Target, a bacterial cyclophilin-like domain-containing protein: MPHQTAEDGAPSTLTVGSTVIPATLNTTLTAQRFKDKLPFTISLQRYTDDYCGTATPLDTDEAEQQAGWKNGDIGYFGGWFTILFDGQEHSHTHTEVMIIGRVDEGHLDTVRWLDSSITVTVALAP

Starting design, a 66-residue minibinder: MLTEEEEEELVRELAEKLAEAYRRGASPEEIQEVREEQVRRLTEAIGIGGLQAFLAITREARRILQ

The predicted pose of the binder on its target:
């Protein structure tokens, strides 16, 4: 079972142009590996429920996979980085979801209305 | 609108392209490019999100390669 919360994680930012979106990386092994590579920049495409794009390969731990997601979660799977802004109601059948963080509460609508193709710089918060 | 059967056939078709890339020994970069293309096609066809499409296509490709 996962045993961490956003409160135990690392404050971070998702920066798109002049827009800075606060986020939190969690305490999973995958998130720790991701954190070690910050800051970096990723090109993401908007899909119906999320922004996704290819990121640097990371070691992952299958024991940290979960079923489904909550809107706002940040995922990493198979070299893909994703910001999941919708779709949680239909997500429970997906049992291989790797969540590494989330967009901070109150900031998800900012993500929902970004452009269809974006370049995101991910960094630890100052 | 696609039926469930038509959706399953589409997922299988797109996953076969990913499975073929694995069989020919494509580089990790090419594997990601092929998968991104199939994810885009699936999301455009049936309106699901990128992660959902990624998981559906990856799971089906894994089944095909068994």
């Amino acid at each position: 079972m996962p045993h961490q919360t956003a409160e135990d994680g690392a404050p971070s930012t998702l920066t798109v142009g002049s827009t800075v979106i606060p986020a939190t990386l969690n305490t999973t092994l995958t998130a720790q590996r991701f954190k070690d590579k910050l800051p970096f920049t990723i090109s993401l495409q908007r899909y119906t429920d999320d922004y996704c794009g290819t990121a640097t390969p990371l070691d992952t731990d299958e024991a940290e996979q979960q079923a489904g997601w909550k809107n706002g979660d940040i995922g990493y799977f198979g070299g893909w980085f994703t910001i999941l802004f919708d779709g949680q109601e239909h997500s429970h059948t997906h049992t291989e979801v790797m969540i590494i963080g989330r967009v901070d509460e109150g900031h998800l609508d900012t993500v929902r209305w970004l452009d269809s193709s974006i370049t995101v710089t991910v960094a630890l918060a100052p | 609108m696609l039926t469930e059967e038509e959706e399953e056939e589409l997922v299988r078709e797109l996953a076969e392209k990913l499975a073929e890339a694995y069989r020919r020994g494509a580089s990790p970069e090419e594997i990601q490019e092929v998968r991104e293309e199939q994810v885009r096609r699936l999301t455009e066809a049936i309106g699901i999100g990128g992660l959902q499409a990624f998981l559906a296509i990856t799971r089906e490709a894994r089944r095909i390669l068994q």

The target site combined aromatic and hydrophobic residues (Tyr47, Trp69, Phe77, Trp80, Leu84) with polar ones (Thr48, Asp49, Asp50, Thr54, His94, Glu96). The binder met it with helices 2 and 3 and the loop between them. All structures and binding effects described here were computed, not measured. Below, substituted residues belong to the binder and their contact partners to the target, and the template is the best design so far.

## Variant 1

V39A shortened Val39 in helix 2, which lay against Tyr47 and Trp80. In helix 3, L51I and L55I replaced Leu51, on Trp69 and Leu84, and Leu55, on Phe77 and His94. This binder was predicted to match the template, which was kept. Ala39 lost contact, Ile51 shifted to Thr82 and Val97, and Ile55 met Phe77 and Glu96. Repacking may have offset the losses.

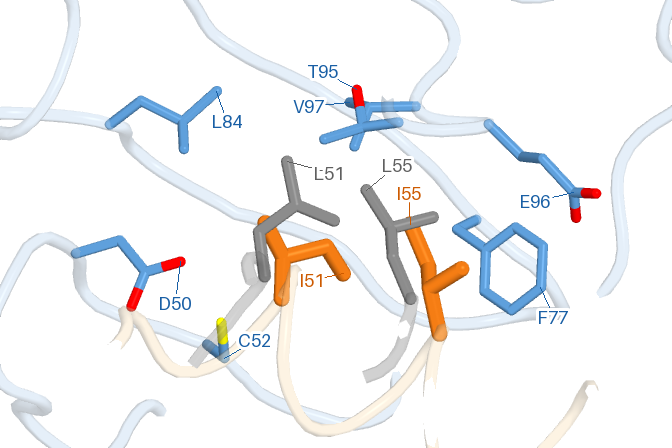
L51I and L55I, old side chains gray and new ones orange, with target residues including Phe77, Leu84 and Val97 in blue. The close-ups each come from a single predicted structure, whose polar contacts are dashed; the description keeps to bonds found in a majority of the models.

## Variant 2

Q32Y and R40Y put tyrosines in helix 2, where Gln32 had touched Thr54 and hydrogen-bonded to the Gly78 backbone, and Arg40 had grazed Tyr47. Predicted binding was reduced. The binder could not be placed reliably, so no contacts explained the decline.

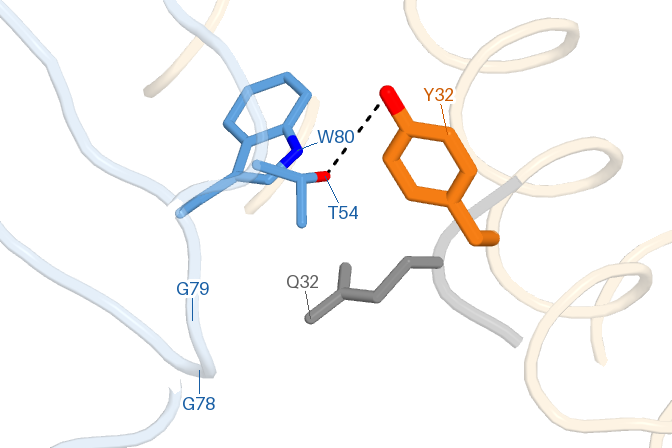
Q32Y beside target Thr54, Gly78 and Trp80.

## Variant 3

G49I enlarged a loop glycine that skimmed the target from Tyr47 to Asp50, and L55Q replaced the leucine on Phe77 and His94. The direction of modelled binding was sharply downward. The complex had no dependable arrangement. The loop may need glycine's small size or flexibility, though L55Q could have contributed.

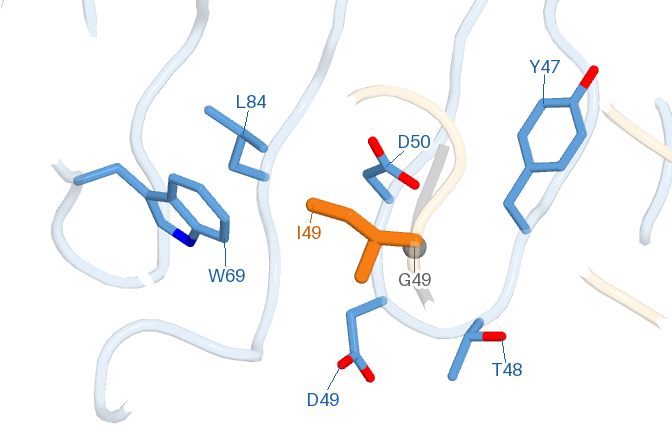
G49I near target Tyr47, Thr48, Asp49 and Asp50.

## Variant 4

R35I and T43S changed helix 2, where Arg35 brushed Gly78 and Thr43 rested on Tyr47. Q52E changed a helix 3 glutamine lying against His94. This binder was predicted to outbind the template and replaced it.

Ile35 reached Trp80, Ser43 kept Tyr47, and Glu52 touched Trp69 and hydrogen-bonded to His94, despite the nearby negative charge of Asp49. Binder Gln32 switched its hydrogen bond from Gly78 to Thr54. Added hydrophobic cover and the histidine bond plausibly helped, but neither was isolated.

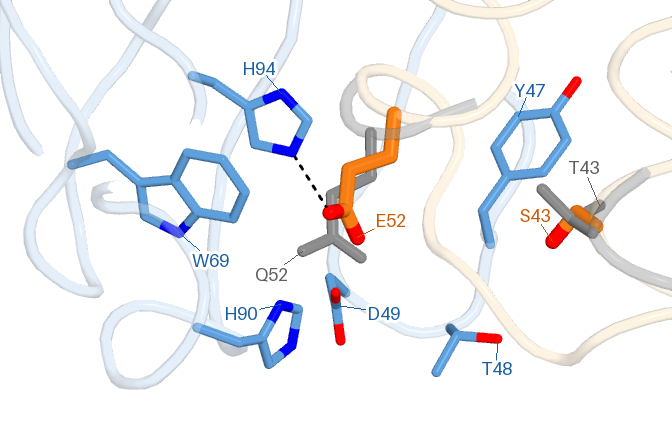
Q52E and T43S with target Tyr47, Asp49, Trp69 and His94.

## Variant 5

F54L and L55A shrank two helix 3 residues, Phe54 on Phe77 and Trp80, and Leu55 on Phe77 and His94. Computed binding was about unchanged, and the template stayed. Leu54 held both aromatic partners and Ala55 kept Phe77, while binder Glu52 lost His94. Smaller nonpolar side chains apparently sufficed here.

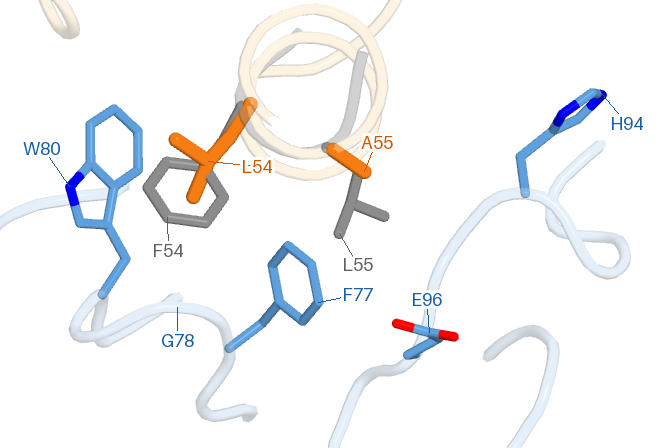
F54L and L55A with target Phe77, Trp80 and His94.

## Variant 6

V39I, R40L and F54T altered Val39 on Tyr47 and Trp80, Arg40 at the edge of Tyr47, and Phe54 on Phe77 and Trp80. Predicted binding moved steeply downward. Ile39 kept its partners and Leu40 settled against Tyr47, but Thr54 lost Phe77, and binder Gln32 lost a hydrogen bond to Trp80. A small polar threonine probably covered the aromatic patch poorly, although its share of the loss was unknown.

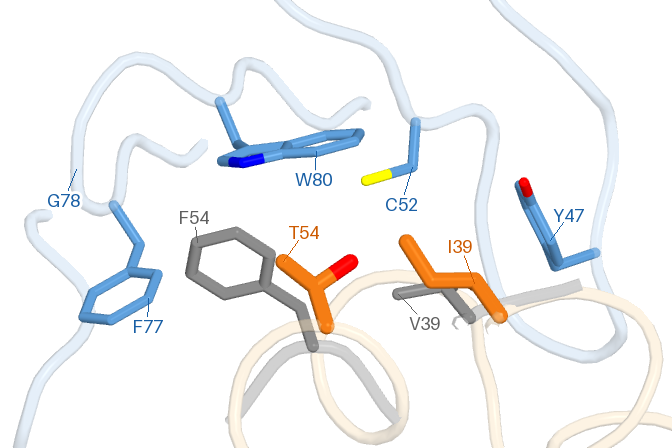
F54T and V39I with target Tyr47, Phe77 and Trp80.

## Variant 7

V39M lengthened the residue on Tyr47 and Trp80, and G49R replaced the loop glycine near Asp49 and Asp50. This binder was predicted to underperform the template by a wide margin. Its position on the target was uncertain. As in variant 3, bulk at binder position 49 was a possible cause, even with a charge complementary to the aspartates.

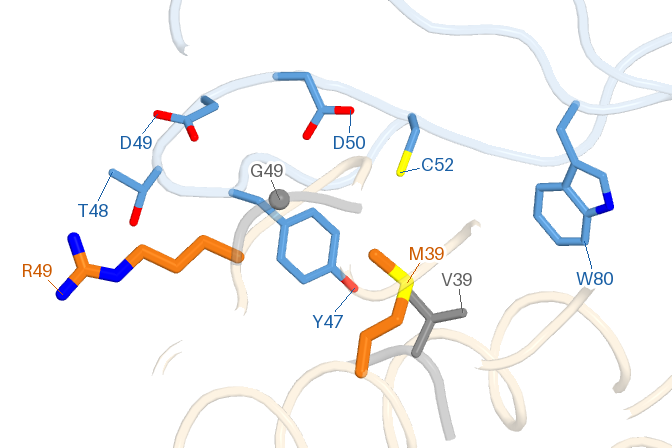
G49R and V39M with target Tyr47, Asp49, Asp50 and Trp80.

## Variant 8

G47K replaced a loop glycine whose backbone hydrogen-bonded to Thr48, F54Y added a hydroxyl to the ring on Phe77 and Trp80, and R59E reversed a helix 3 charge bordering His94 and Glu96. Modelled binding was essentially unchanged, and none was retained. Lys47 only grazed Thr48, Tyr54 kept both partners, and Glu59 sat near the likewise negative Glu96. The effects may have been small or may have cancelled.

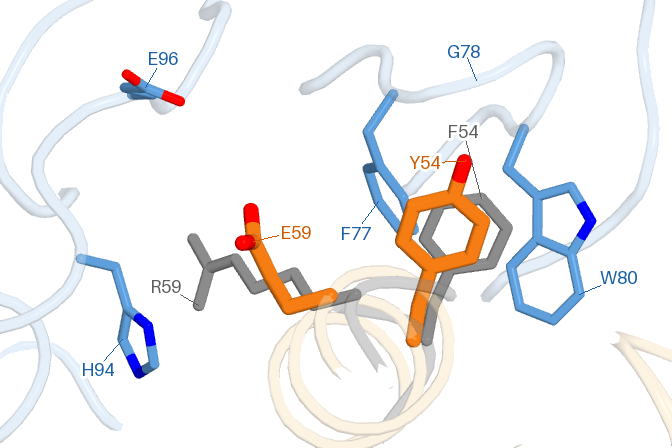
F54Y and R59E with target Phe77, Trp80 and Glu96.

## Variant 9

S43V, L51Q and F54L changed Ser43 on Tyr47, Leu51 on Trp69 and Leu84, and Phe54 on Phe77 and Trp80. The predicted direction for binding was downward. Val43 and Leu54 preserved their contacts, while Gln51 traded Trp69 for Thr82. Since variant 5 had tolerated F54L, a polar amide beside target Leu84 was a plausible liability.

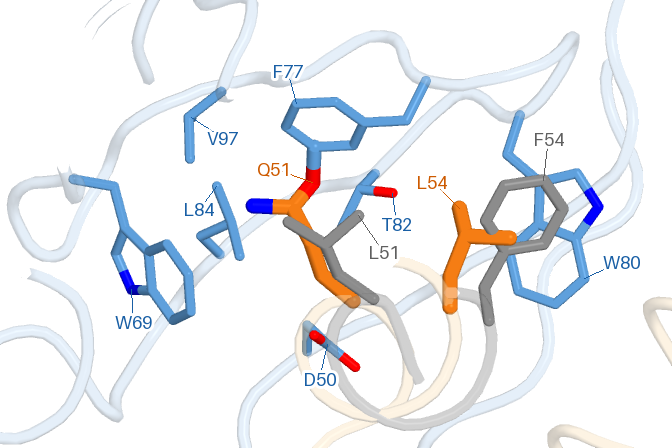
L51Q and F54L with target Trp69, Phe77, Trp80 and Leu84.

## Variant 10

S43W, G47H and G50K added bulk around the loop. Ser43 had touched Tyr47, and the backbones of Gly47 and Gly50 had hydrogen-bonded to Thr48 and Asp50, respectively. This binder was expected to fall far short of the template. No reliable complex emerged, perhaps because the turn was too crowded to approach the target.

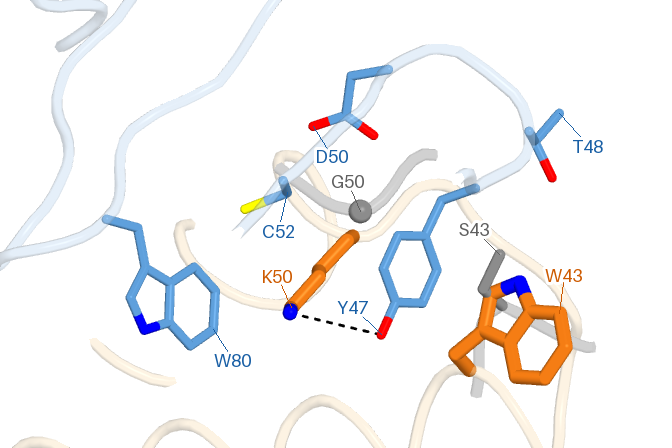
G50K and S43W with target Tyr47, Thr48 and Asp50.

## Variant 11

Q32I, E36D and V39A reworked helix 2. Gln32 had hydrogen-bonded to Thr54 and Trp80, Glu36 had bonded to Thr54 while lying against Trp80, and Val39 had touched Tyr47 and Trp80. Predicted binding was greatly reduced.

Ile32 touched Thr54, Pro57 and Gly79, Asp36 bonded to Trp80 instead of Thr54, and Ala39 kept only Trp80, which binder Ile35 left. With V39A tolerated in variant 1, the lost bonds to target Thr54 seemed the likelier cause.

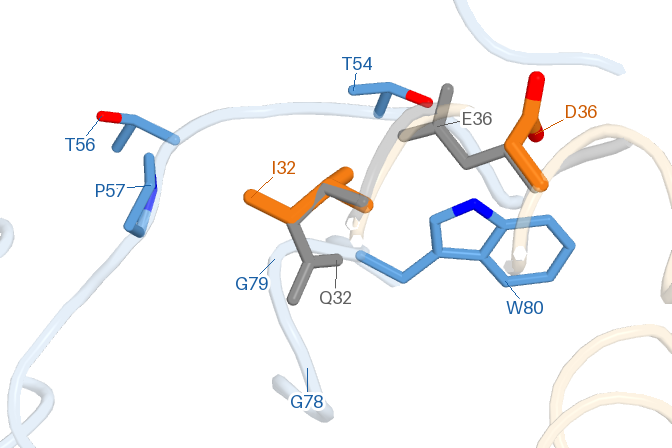
Q32I and E36D near target Thr54, Pro57 and Trp80, with the old binder laid onto the new pose.

## Variant 12

S43V changed the serine on Tyr47. G50K and L51H changed the start of helix 3, whose backbone bonded to Asp50 and whose leucine met Trp69 and Leu84. Computed binding went sharply downward. The placement was unresolved, leaving crowding at position 50 and lost hydrophobic packing at 51 as conjectures.

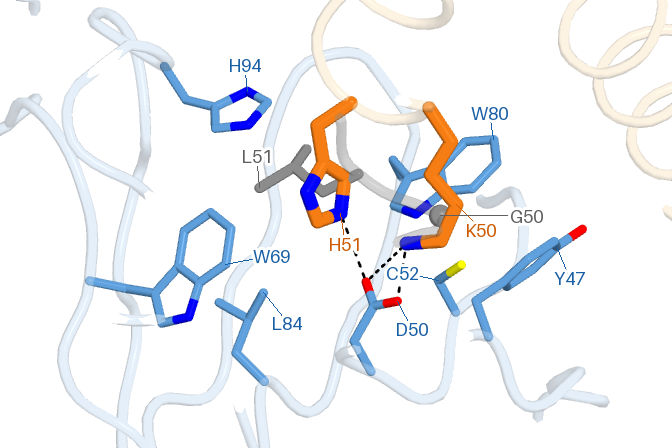
L51H and G50K with target Asp50, Trp69 and Leu84.

## Variant 13

R40K, L51V and L55S replaced the arginine bordering Tyr47, the leucine on Trp69 and Leu84, and the leucine on Phe77 and His94. This binder was predicted to underperform the template. Lys40 stayed peripheral, Val51 met Phe77, Thr82 and Leu84 but not Trp69, and Ser55 scarcely reached the target. Binder Glu52 also lost Trp69 and its His94 bond. Shortening both leucines probably loosened helix 3.

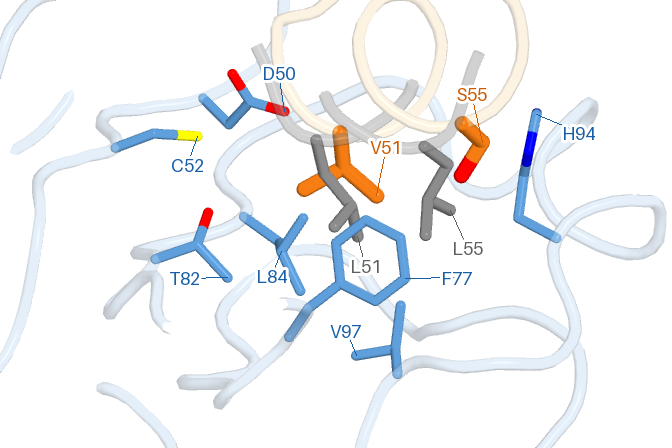
L51V and L55S with target Phe77, Thr82, Leu84 and His94.

## Variant 14

Q32M removed the amide bonded to Thr54 and Trp80, and G50Y added a ring where the backbone bonded to Asp50. Modelled binding was reduced. Met32 lay against Trp80 without those bonds. Tyr50 kept the Asp50 bond and touched Tyr47, Cys52, Phe77 and Trp80, but binder Val39 lost both its partners. The ring may have gained contacts by displacing existing packing.

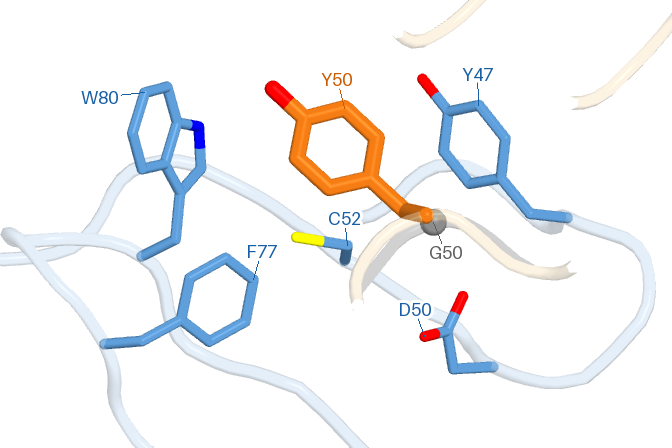
G50Y among target Tyr47, Cys52, Phe77 and Trp80.

## Variant 15

L51R and E52N replaced Leu51 on Trp69 and Leu84, and Glu52 on Trp69 and His94. Predicted binding shifted downward. Arg51 moved to Phe77 and bonded to the Glu96 backbone, while Asn52 kept the His94 bond. Neither retained Trp69, suggesting that the new polar contact did not repay the lost packing.

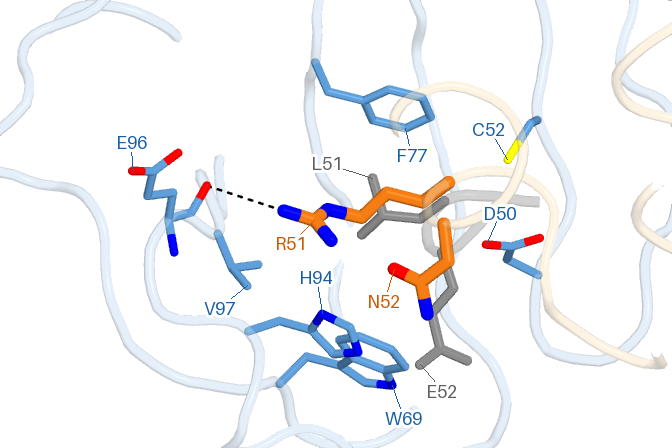
L51R and E52N with target Trp69, Phe77, His94 and Glu96.

## Variant 16

V39A, E52M and F54R altered Val39 on Tyr47 and Trp80, Glu52 on Trp69 and His94, and Phe54 on Phe77 and Trp80. This binder was computed to bind less well than the template. Ala39 only brushed Tyr47, Met52 kept its neighbors without the His94 bond, and Arg54 exchanged Phe77 for Cys52. Binder Glu36 came off Trp80, and Leu51 off Trp69. Poorer cover of the target's aromatic rings was a likely reason.

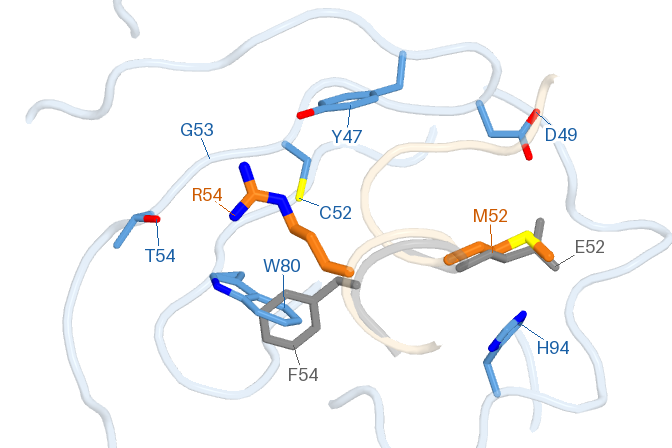
F54R and E52M with target Cys52, Trp80 and His94.

## Variant 17

R40V replaced the arginine near Tyr47. G50A and L51R changed the pair whose backbone held Asp50, removing the leucine on Trp69 and Leu84. Predicted binding was much reduced. No trustworthy bound structure resulted. The drop exceeded that with L51R in variant 15, hinting that even alanine was costly at position 50, though the other substitutions also differed.

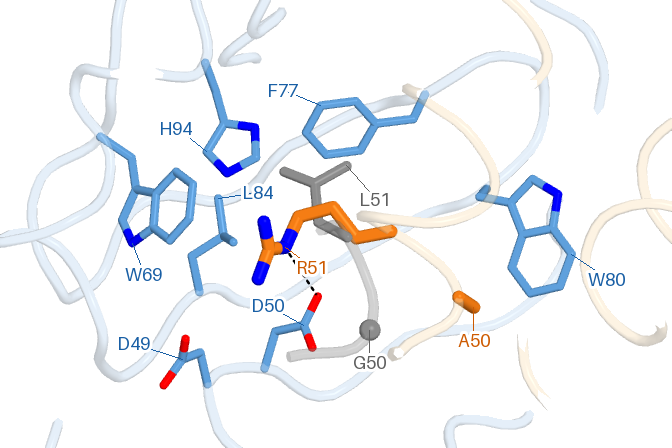
L51R and G50A with target Asp50, Trp69 and Leu84.

## Variant 18

F54Y extended the ring on Phe77 and Trp80, and R59K replaced the arginine at the fringe of His94 and Glu96. The direction of predicted binding was upward, and this variant became the template.

Tyr54 kept its packing and hydrogen-bonded to the Gly78 backbone, while Lys59 formed a salt bridge with Glu96. Binder Glu36 engaged Thr54 more fully, although Gln32 lost its Trp80 bond. F54Y had brought no gain alongside G47K and R59E, so any benefit from it probably depended on the accompanying residues.

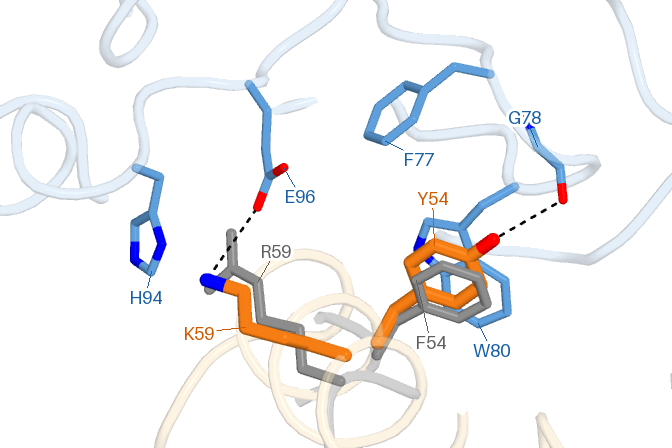
F54Y and R59K with target Phe77, Gly78, Trp80 and Glu96.

## Variant 19

Q32N shortened the glutamine hydrogen-bonded to Thr54, while E20D in helix 1 and E37R in helix 2 changed residues without lasting target contacts. This binder was predicted to outbind the template, and all three substitutions were kept. Asn32 touched Thr54 without the hydrogen bonds, and neither Asp20 nor Arg37 engaged the target. The contacts did not explain the gain.

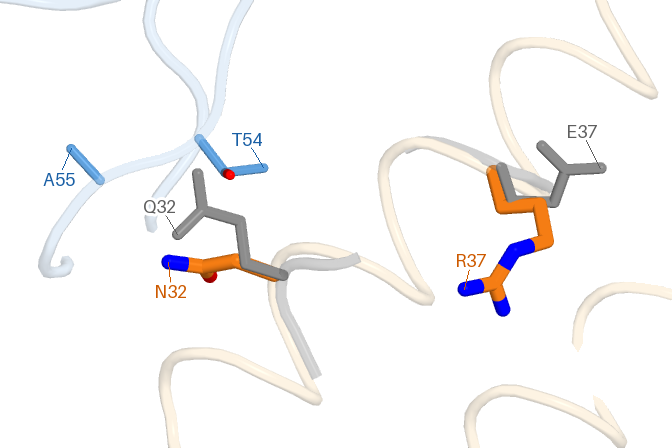
Q32N and E37R with target Thr54 and Ala55.

## The final design

Variant 19 was the best overall, with a confidently modelled interface and far better predicted binding than the start. It carried E20D, Q32N, R35I, E37R, T43S, Q52E, F54Y and R59K.

Final sequence: MLTEEEEEELVRELAEKLADAYRRGASPEEINEVIERQVRRLSEAIGIGGLEAYLAITKEARRILQ

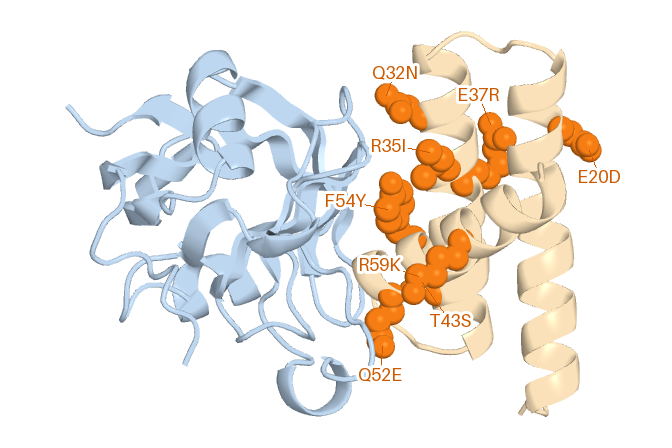
The whole final complex, target pale blue and binder pale orange, with side chains that differ from the start as orange spheres.

## What the predictions favored

On binder helix 2, the predictions favored nonpolar Ile35 and Val39 over target Trp80, Val39 and a small Ser43 against target Tyr47, and a glutamate at 36 long enough to hydrogen-bond to target Thr54, with an amide nearby at 32.

On helix 3, they favored Gly50 and Leu51, their backbone bonded to target Asp50 and the leucine among target Trp69, Phe77 and Leu84. Binder Glu52 supplied a hydrogen bond to target His94, and Tyr54 covered target Phe77 and Trp80 while bonding to Gly78. Position 55 tolerated several nonpolar side chains. Lysine at 59 accompanied a gain, but its salt bridge was not among the final model's main contacts.

Because substitutions always came in groups, these individual preferences remained inferences. The predictions argued against replacing binder Gly49 or Gly50, putting polar or charged residues at 51, polar ones at 55, or threonine or arginine at 54, and giving up the hydrogen bonds to target Thr54 from positions 32 and 36 together.